Our target was an integrase SAM-like N-terminal domain-containing protein from an unclassified Acidiferrobacter, and the sequence used may be just one domain of it.

Target sequence: MVKRAASSIQGSPRASSEALVTLKTYCKDTGHAAGNVERWPQSWAGFPDLDVPVGERIVAEFTPFLLTLIAERRTKKTVKKYADYLWILGGEIIHRTHFEERDRRLSGRALILKYIYAQGGPLWNDARYVREHEAYDTVCAHFYRFLTGSEP

The starting design was an 88-residue minibinder: MKVLEYETDKYIVTVKAWKDSSGKWQIREVMLQEKDPNTGELTDEEPTIFINEGPITDDGSATLVNGRLLVIITPDGEEIVIDLDELQ

Modelled complex:
Amino acid sequence: MVKRAASSIQGSPRASSEALVTLKTYCKDTGHAAGNVERWPQSWAGFPDLDVPVGERIVAEFTPFLLTLIAERRTKKTVKKYADYLWILGGEIIHRTHFEERDRRLSGRALILKYIYAQGGPLWNDARYVREHEAYDTVCAHFYRFLTGSEP
Amino acid sequence: MKVLEYETDKYIVTVKAWKDSSGKWQIREVMLQEKDPNTGELTDEEPTIFINEGPITDDGSATLVNGRLLVIITPDGEEIVIDLDELQ
Repeated sequence: MVKRAASSIQGSPRASSEALVTLKTYCKDTGHAAGNVERWPQSWAGFPDLDVPVGERIVAEFTPFLLTLIAERRTKKTVKKYADYLWILGGEIIHRTHFEERDRRLSGRALILKYIYAQGGPLWNDARYVREHEAYDTVCAHFYRFLTGSEP
Repeated sequence: MKVLEYETDKYIVTVKAWKDSSGKWQIREVMLQEKDPNTGELTDEEPTIFINEGPITDDGSATLVNGRLLVIITPDGEEIVIDLDELQ
């Protein structure tokens, strides 16, 4: 008998293949961003050798959260909205690691929790932020509660 | 939590902040976005970001005085003083 799997994730650098297949199956006929989360690290990368591994750790944390929305039977529109704002969040975090290089050594969870908090997430460097910040902060606050176990 | 905007000739300042139970402001994040002096539109220059009164980008400073006045030193050494009570 094994007390724990010998191949248990050791600060896993990326989402599991099972999680990705589940998301792709759910999103298969919609072109939904959540079906392609494994492509997000490349989409964020300004310096791929440095940024892709960090982005993969971030997606590894996003993926279970997206799966909980699916398990809760949220609408596909809601899952798409959450995925879109998580994509924005991940891109902003990667951008900030260009100025805080020590952040590249953090786990995906620790890195995300540096920037999101109970009421929302980081400012974007994009003029759209003022218009969209409430919806974005709702998604980030929900993700914060998921990561910290502060569910109602 | 509030998102407050302040504009100068050179910058748009976005402040993410909240008032605590004593009526003093607490700052979560400040972003400076540079404007083109000829058009008034945002440039494509990287914004300056401060989290919890410390810079993330090594440029300038943002300090909250008496839980009310946000004093920013921009990357080019300019001082911006924002009375957060007047923005709310």

The site on the target combined a helical surface bearing H95, R96 and F99, a loop running from Y117 to D126, and a helical stretch with Y129, V130, H133 and D137. The binder faced it with four strands and neighbouring loops. Every residue numbered above 90 here belongs to the target, and all the others belong to the binder.

All structures and binding effects were predicted by computation, and none should be taken as an experimental result. Each design was made from, and compared with, the best one so far, which we will call the current lead.

## Design 1

We began with three swaps, E5N, T14R and M31L, one in each of the first three strands. The design performed on a par with the start in silico. N5 only grazed the target's V30-side neighbour on the helix, V130, where glutamate had packed. R14 rested on L123 as threonine had, while L31 kept L123 and N125 but lost methionine's contact with W124. These modest losses were either tolerated or offset, and the start remained the current lead.

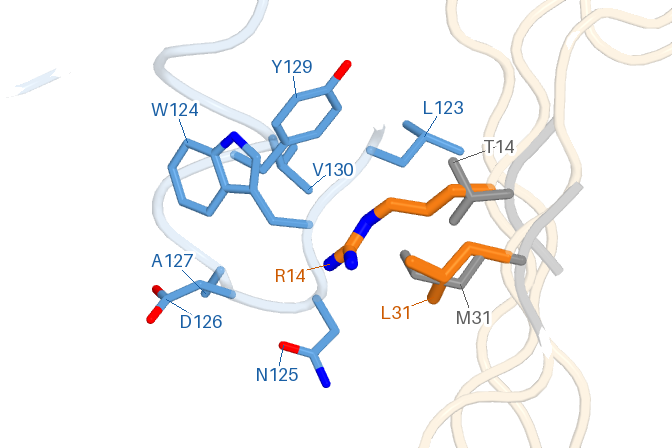
M31L and T14R near the target's L123, W124, N125 and Y129, with old side chains in gray, new ones in orange and target residues in blue. The close-ups each come from a single predicted structure, whose polar contacts are dashed; the discussion ignores those that don't recur across predictions.

## Design 2

K16N in strand 2, together with V30L in strand 3, gave a poorer predicted binder. The model could not place it reliably on the target. K16 had hydrogen-bonded to the target's Y117, Y129 and G121 backbone and formed a salt bridge with D137, whereas V30 had merely brushed L123. Short, neutral asparagine can supply neither lysine's reach nor its charge, making K16N the likelier cause, although it was never tested alone. Both swaps were dropped.

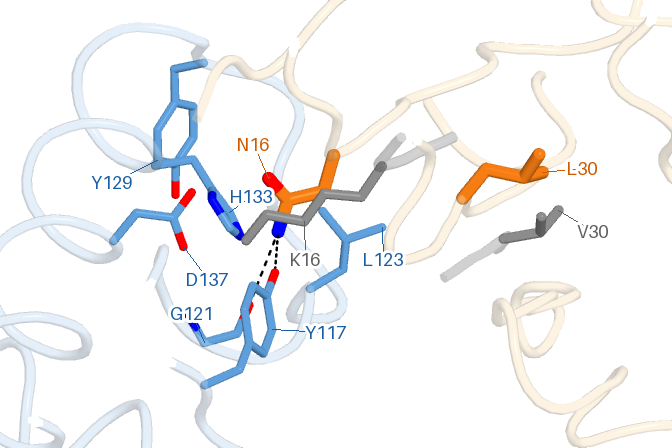
K16N and V30L, with the target's Y117, G121, L123, Y129 and D137.

## Design 3

Next came E5Q in strand 1 and Q33M in strand 3, and the pair outperformed the start in silico. Q5 kept the contact with the target's V130, added Y129, and hydrogen-bonded to the R128 backbone. Glutamine can donate such a bond, which charged glutamate cannot. M33 settled against N125, which the old glutamine had only skimmed.

Nearby, the binder's T14 gained H133, while V3 and K16 lost their contacts with Y129. Either swap could have helped, and both went into the current lead.

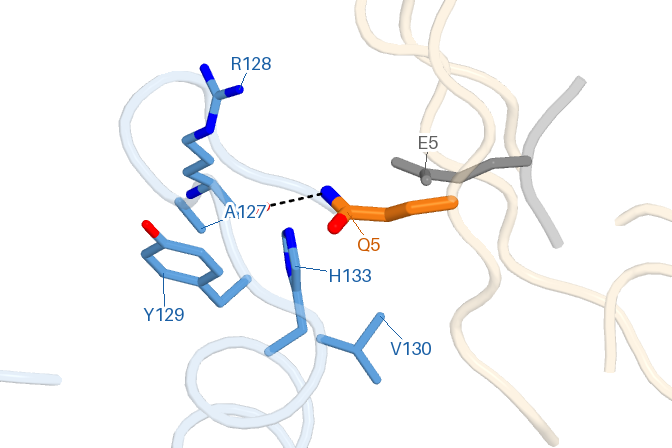
E5Q beside the target's R128, Y129 and V130.

## Design 4

With E29R and M33R in strand 3 and E46R in a loop, the design was a far poorer predicted binder. No dependable bound arrangement emerged. E29 had formed a salt bridge with the target's R96, packed against L123 and hydrogen-bonded to its backbone. Arginine there would set like charges face to face, a plausible source of trouble. But M33's packing on N125 and E46's faint contact with H95 were also at stake, so the blame could not be assigned. None was kept.

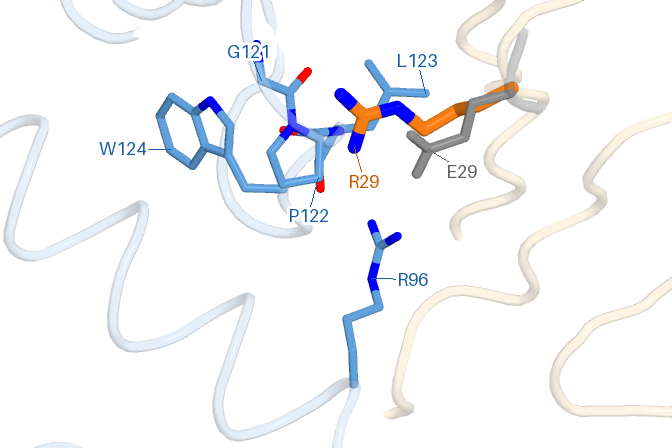
E29R, laid onto the earlier design's pose, with the target's R96, P122 and L123.

## Design 5

The single swap T14I, in strand 2, produced a better predicted binder. Threonine had lain against the target's L123 and H133; isoleucine lay against L123 and Y129. Trading a hydroxyl for more hydrocarbon probably suited this leucine and aromatic ring. The backbone of the binder's E45 also picked up a hydrogen bond to N125. This became the current lead.

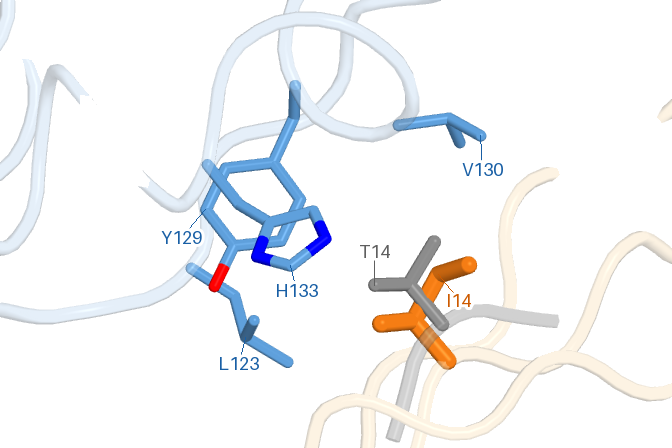
T14I among the target's L123, Y129, V130 and H133.

## Design 6

K24R, in strand 3, underperformed in silico. Neither lysine nor arginine made lasting contact with the target, and the charge was unchanged. The E45 backbone bond to the target's N125 disappeared, but the contacts offered no clear reason why. K24 stayed.

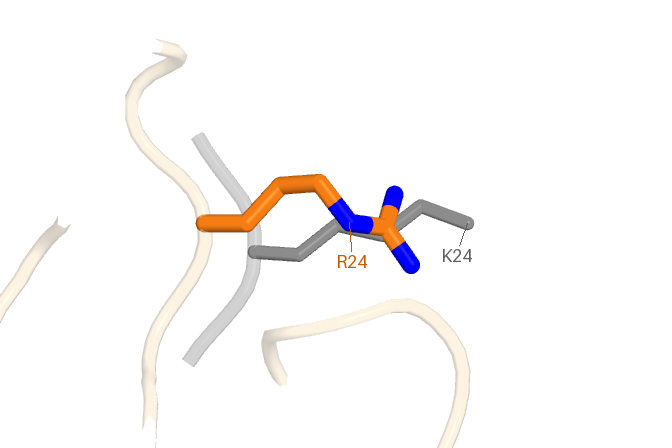
K24R, with no target residue close enough to be drawn.

## Design 7

Changing a loop residue with T57A gave a poorer predicted binder. Threonine had leaned on the target's F99, and alanine, presumably too small, made no lasting contact. The binder's I56 took up a contact with that ring, apparently without making up the difference, and the E45 bond to N125 was again lost. The current lead kept T57.

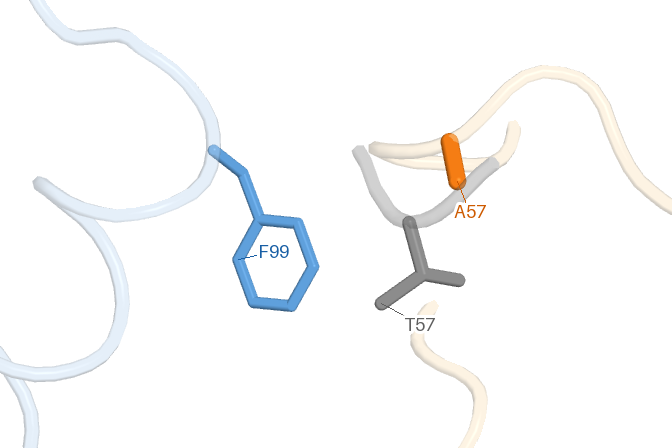
T57A next to the target's F99.

## Design 8

E46Y, another loop swap, underperformed the current lead in silico. Glutamate had hydrogen-bonded to the target's H95. Tyrosine instead packed against H95 and F99 and hydrogen-bonded to H98. Elsewhere the binder's V3, I12 and I14 gained contacts, while E45 lost its bond. A broader interface was therefore no guarantee of stronger predicted binding; the carboxylate's bond to H95 may have been worth more. E46 was retained.

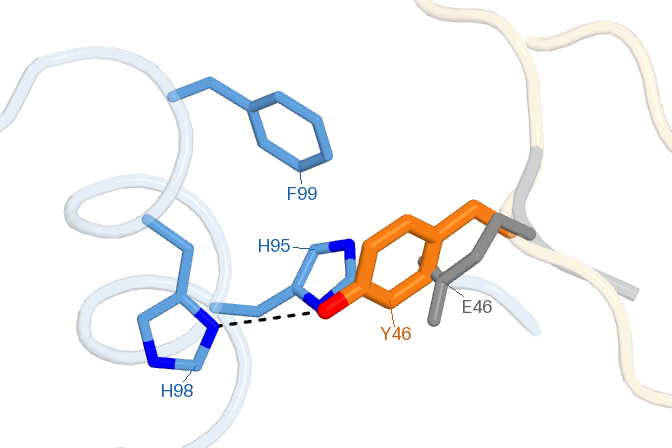
E46Y with the target's H95, H98 and F99.

## Design 9

This design combined R28Q in strand 3, I51T in strand 4 and D58P in a loop. It was a far better predicted binder. Q28 rested on the target's Y117 as arginine had, and T51, like isoleucine, only brushed R96. The visible change was at position 58, where aspartate had made no lasting contact and proline packed against F99. The binder's I56 joined it there, and P47 reached H95.

Proline offers a nonpolar ring and restricts the backbone, so it may have shaped the loop around F99, though no variant separated the three swaps. The E45 bond vanished here too, suggesting it was dispensable. All three swaps entered the current lead.

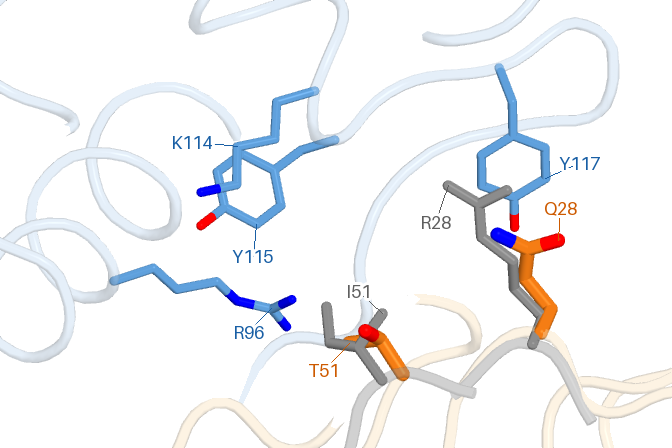
R28Q and I51T, with the target's R96, K114, Y115 and Y117.

## Design 10

Returning to position 46 with E46L yielded a poorer predicted binder. Leucine could not hydrogen-bond to the target's H95 and only grazed F99. The binder's P47 also lost H95 and I14 lost Y129, although M1 gained Y117. Two different replacements had now given up the H95 bond and fared worse, pointing to a preference for glutamate, which stayed.

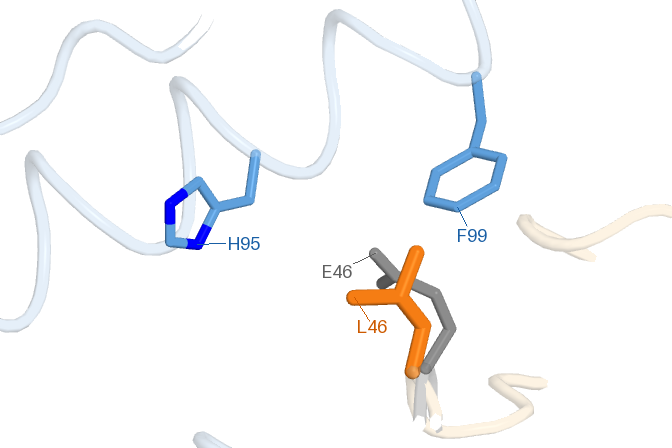
E46L beside the target's H95 and F99.

## Design 11

K10D in a loop, with V30A and M33F in strand 3, underperformed in silico. Position 10 stayed clear of the target, and position 30 remained at the edge of L123. Phenylalanine extended methionine's contact with N125 to D126 and A127. Some other contacts were gained, but I14 lost Y129, P47 lost H95 and I49 lost R96. The bulky ring may have shifted the binder, though the other swaps could have contributed. The current lead was unchanged.

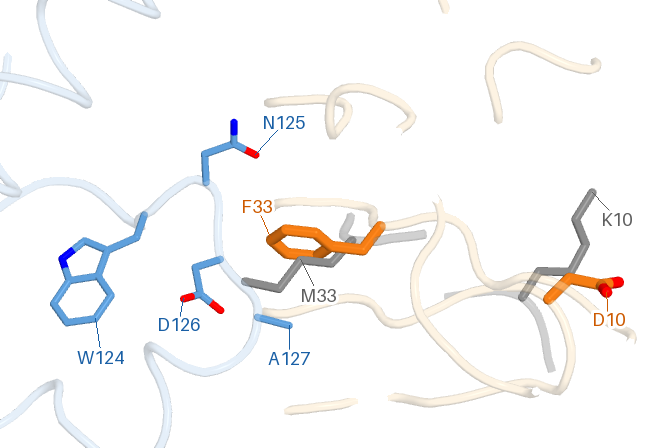
M33F and K10D, with the target's W124, N125, D126 and A127.

## Design 12

E34P, in strand 3, outperformed the current lead in silico. Neither residue made lasting contact with the target, and the only addition was the binder's I56 packing against R96. Proline might have steadied the local backbone, but the contacts did little to explain the gain. The swap was carried forward.

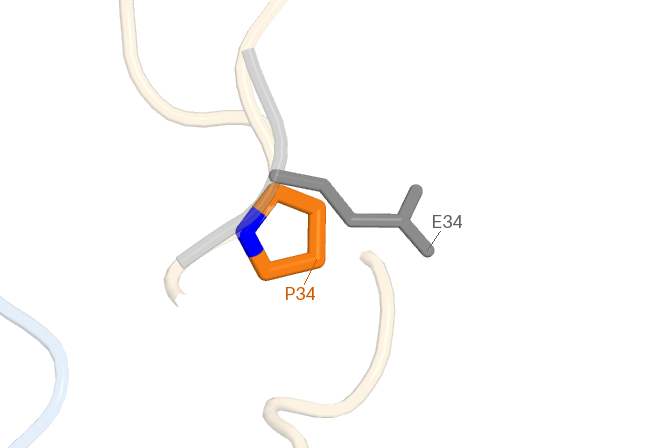
E34P, with no target residue near enough to be shown.

## Design 13

Together, Q5Y in strand 1, L42A in a loop and I49S in strand 4 made a far poorer predicted binder. Tyrosine preserved the contact with the target's V130. The two smaller side chains, however, gave up L42's packing against D126 and I49's against R96. P47 also left H95 and I56 left F99, despite new contacts from M33 and E46. Lost nonpolar packing was a reasonable explanation, without singling out one swap. All three were discarded.

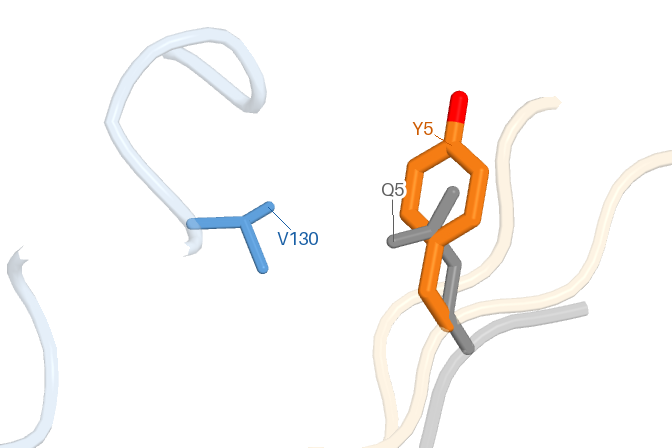
Q5Y next to the target's V130.

## Design 14

The loop swap T57I underperformed by a wide margin in silico. Isoleucine still touched the target's F99, but its neighbours I56 and P58 no longer did, and E29 lost its hydrogen bond to the L123 backbone. The larger side chain may have crowded the loop. Since alanine had also fared worse, threonine's intermediate size or its hydroxyl seemed to matter, and it stayed.

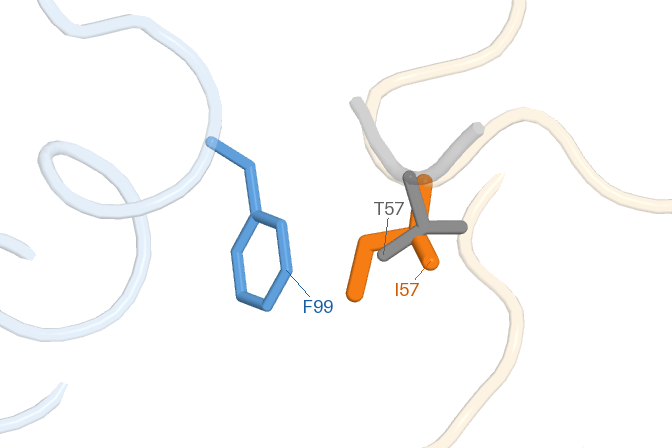
T57I against the target's F99.

## Design 15

Tested alone, M33R in strand 3 was a far poorer predicted binder. Arginine kept methionine's packing against the target's N125 and added hydrogen bonds to its side chain and backbone. Meanwhile I14 lost Y129 and L42 lost D126. The new bonds may not have repaid the cost of fitting a large charged group here, and M33 was retained. This also showed that the result of design 4 could not be pinned on E29R alone.

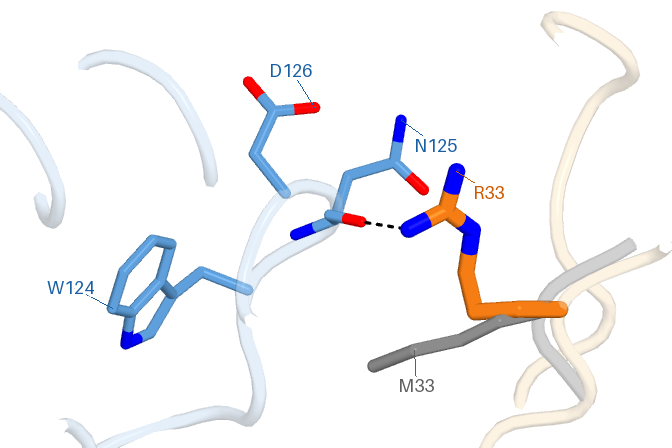
M33R with the target's W124, N125 and D126.

## Design 16

After the loop swap P47K, the design underperformed severely in silico. The model found no reliable placement for it. Proline had touched both the target's H95 and N125, linking the helical surface to the loop. Flexible, charged lysine probably could not reproduce that compact fit or hold the backbone in the same shape. P47 stayed.

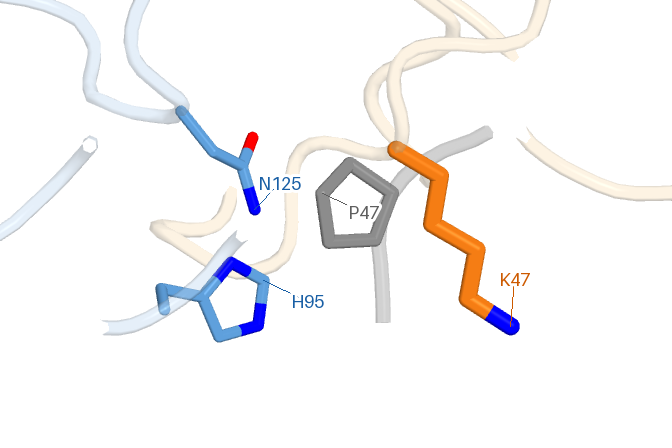
P47K, laid onto the earlier design's pose, with the target's H95 and N125.

## Design 17

Q28W, in strand 3, gave a poorer predicted binder. Tryptophan rested on the target's Y117, as glutamine and arginine had, and the binder's V3 gained Y129. The contacts did not account for the decline, but an aromatic partner for Y117 brought no evident advantage. The current lead kept Q28.

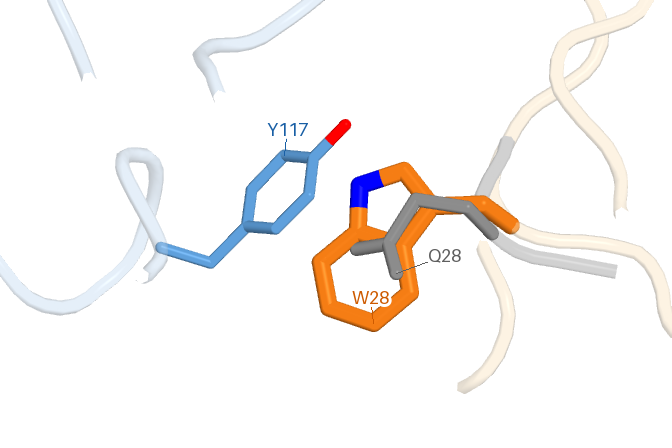
Q28W beside the target's Y117.

## Design 18

E29D shortened a strand 3 side chain by one carbon, and the result was a far poorer predicted binder. Aspartate kept the salt bridge with the target's R96, the bond to the L123 backbone and the packing on L123, while I56 gained E100. The contacts thus left the drop unexplained. Perhaps the shorter arm reached the same partners only with strain, or aspartate suited the strand less well. E29 was kept.

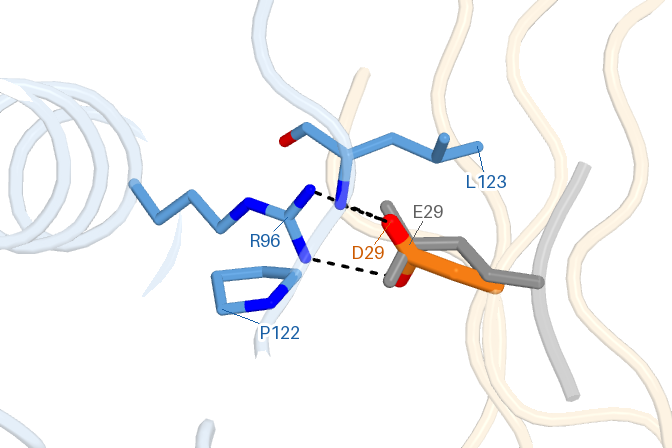
E29D with the target's R96, P122 and L123.

## The final design

The best overall was design 12, carrying E5Q, T14I, R28Q, Q33M, E34P, I51T and D58P. It was a far better predicted binder than the start, and its interface was modelled with confidence.

Final sequence: MKVLQYETDKYIVIVKAWKDSSGKWQIQEVMLMPKDPNTGELTDEEPTIFTNEGPITPDGSATLVNGRLLVIITPDGEEIVIDLDELQ

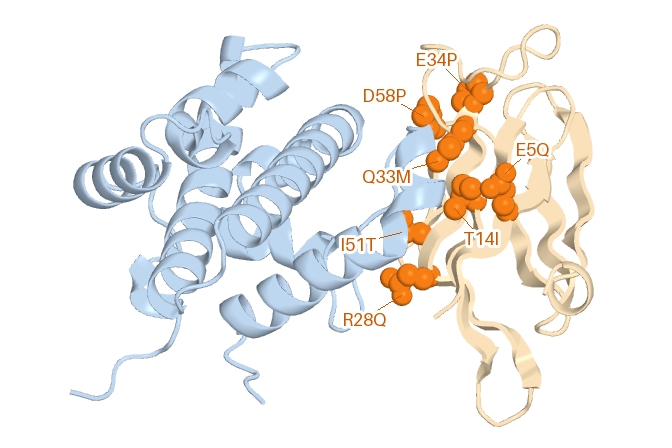
The whole final complex, with the target in pale blue, the binder in pale orange and the side chains that differ from the start as orange spheres.

## What this target wants

The predictions favored two charged anchors on the binder: glutamate at 29, spanning the target's R96 and L123 backbone, and, on less direct evidence, lysine at 16, reaching D137, Y117 and G121. Glutamate at 46 supplied a polar partner for H95.

Around these, they favored closely fitted packing. I14 and M31 covered the target's L123, M33 met N125, and P47 bridged N125 and H95. I56, T57 and P58 gathered around F99, with threonine preferred to both alanine and isoleucine. Glutamines at 5 and 28 served beside V130 and Y117, and proline at 34 helped without direct contact. L42 and I49 looked worth keeping, though they were only changed together.

The predictions argued against shortening the anchors, placing arginine at 33 or lysine at 47, and adding aromatic bulk at 28 or 46. Extra contacts often came with poorer predicted binding, so the better guide was whether a swap preserved the fit of its neighbours.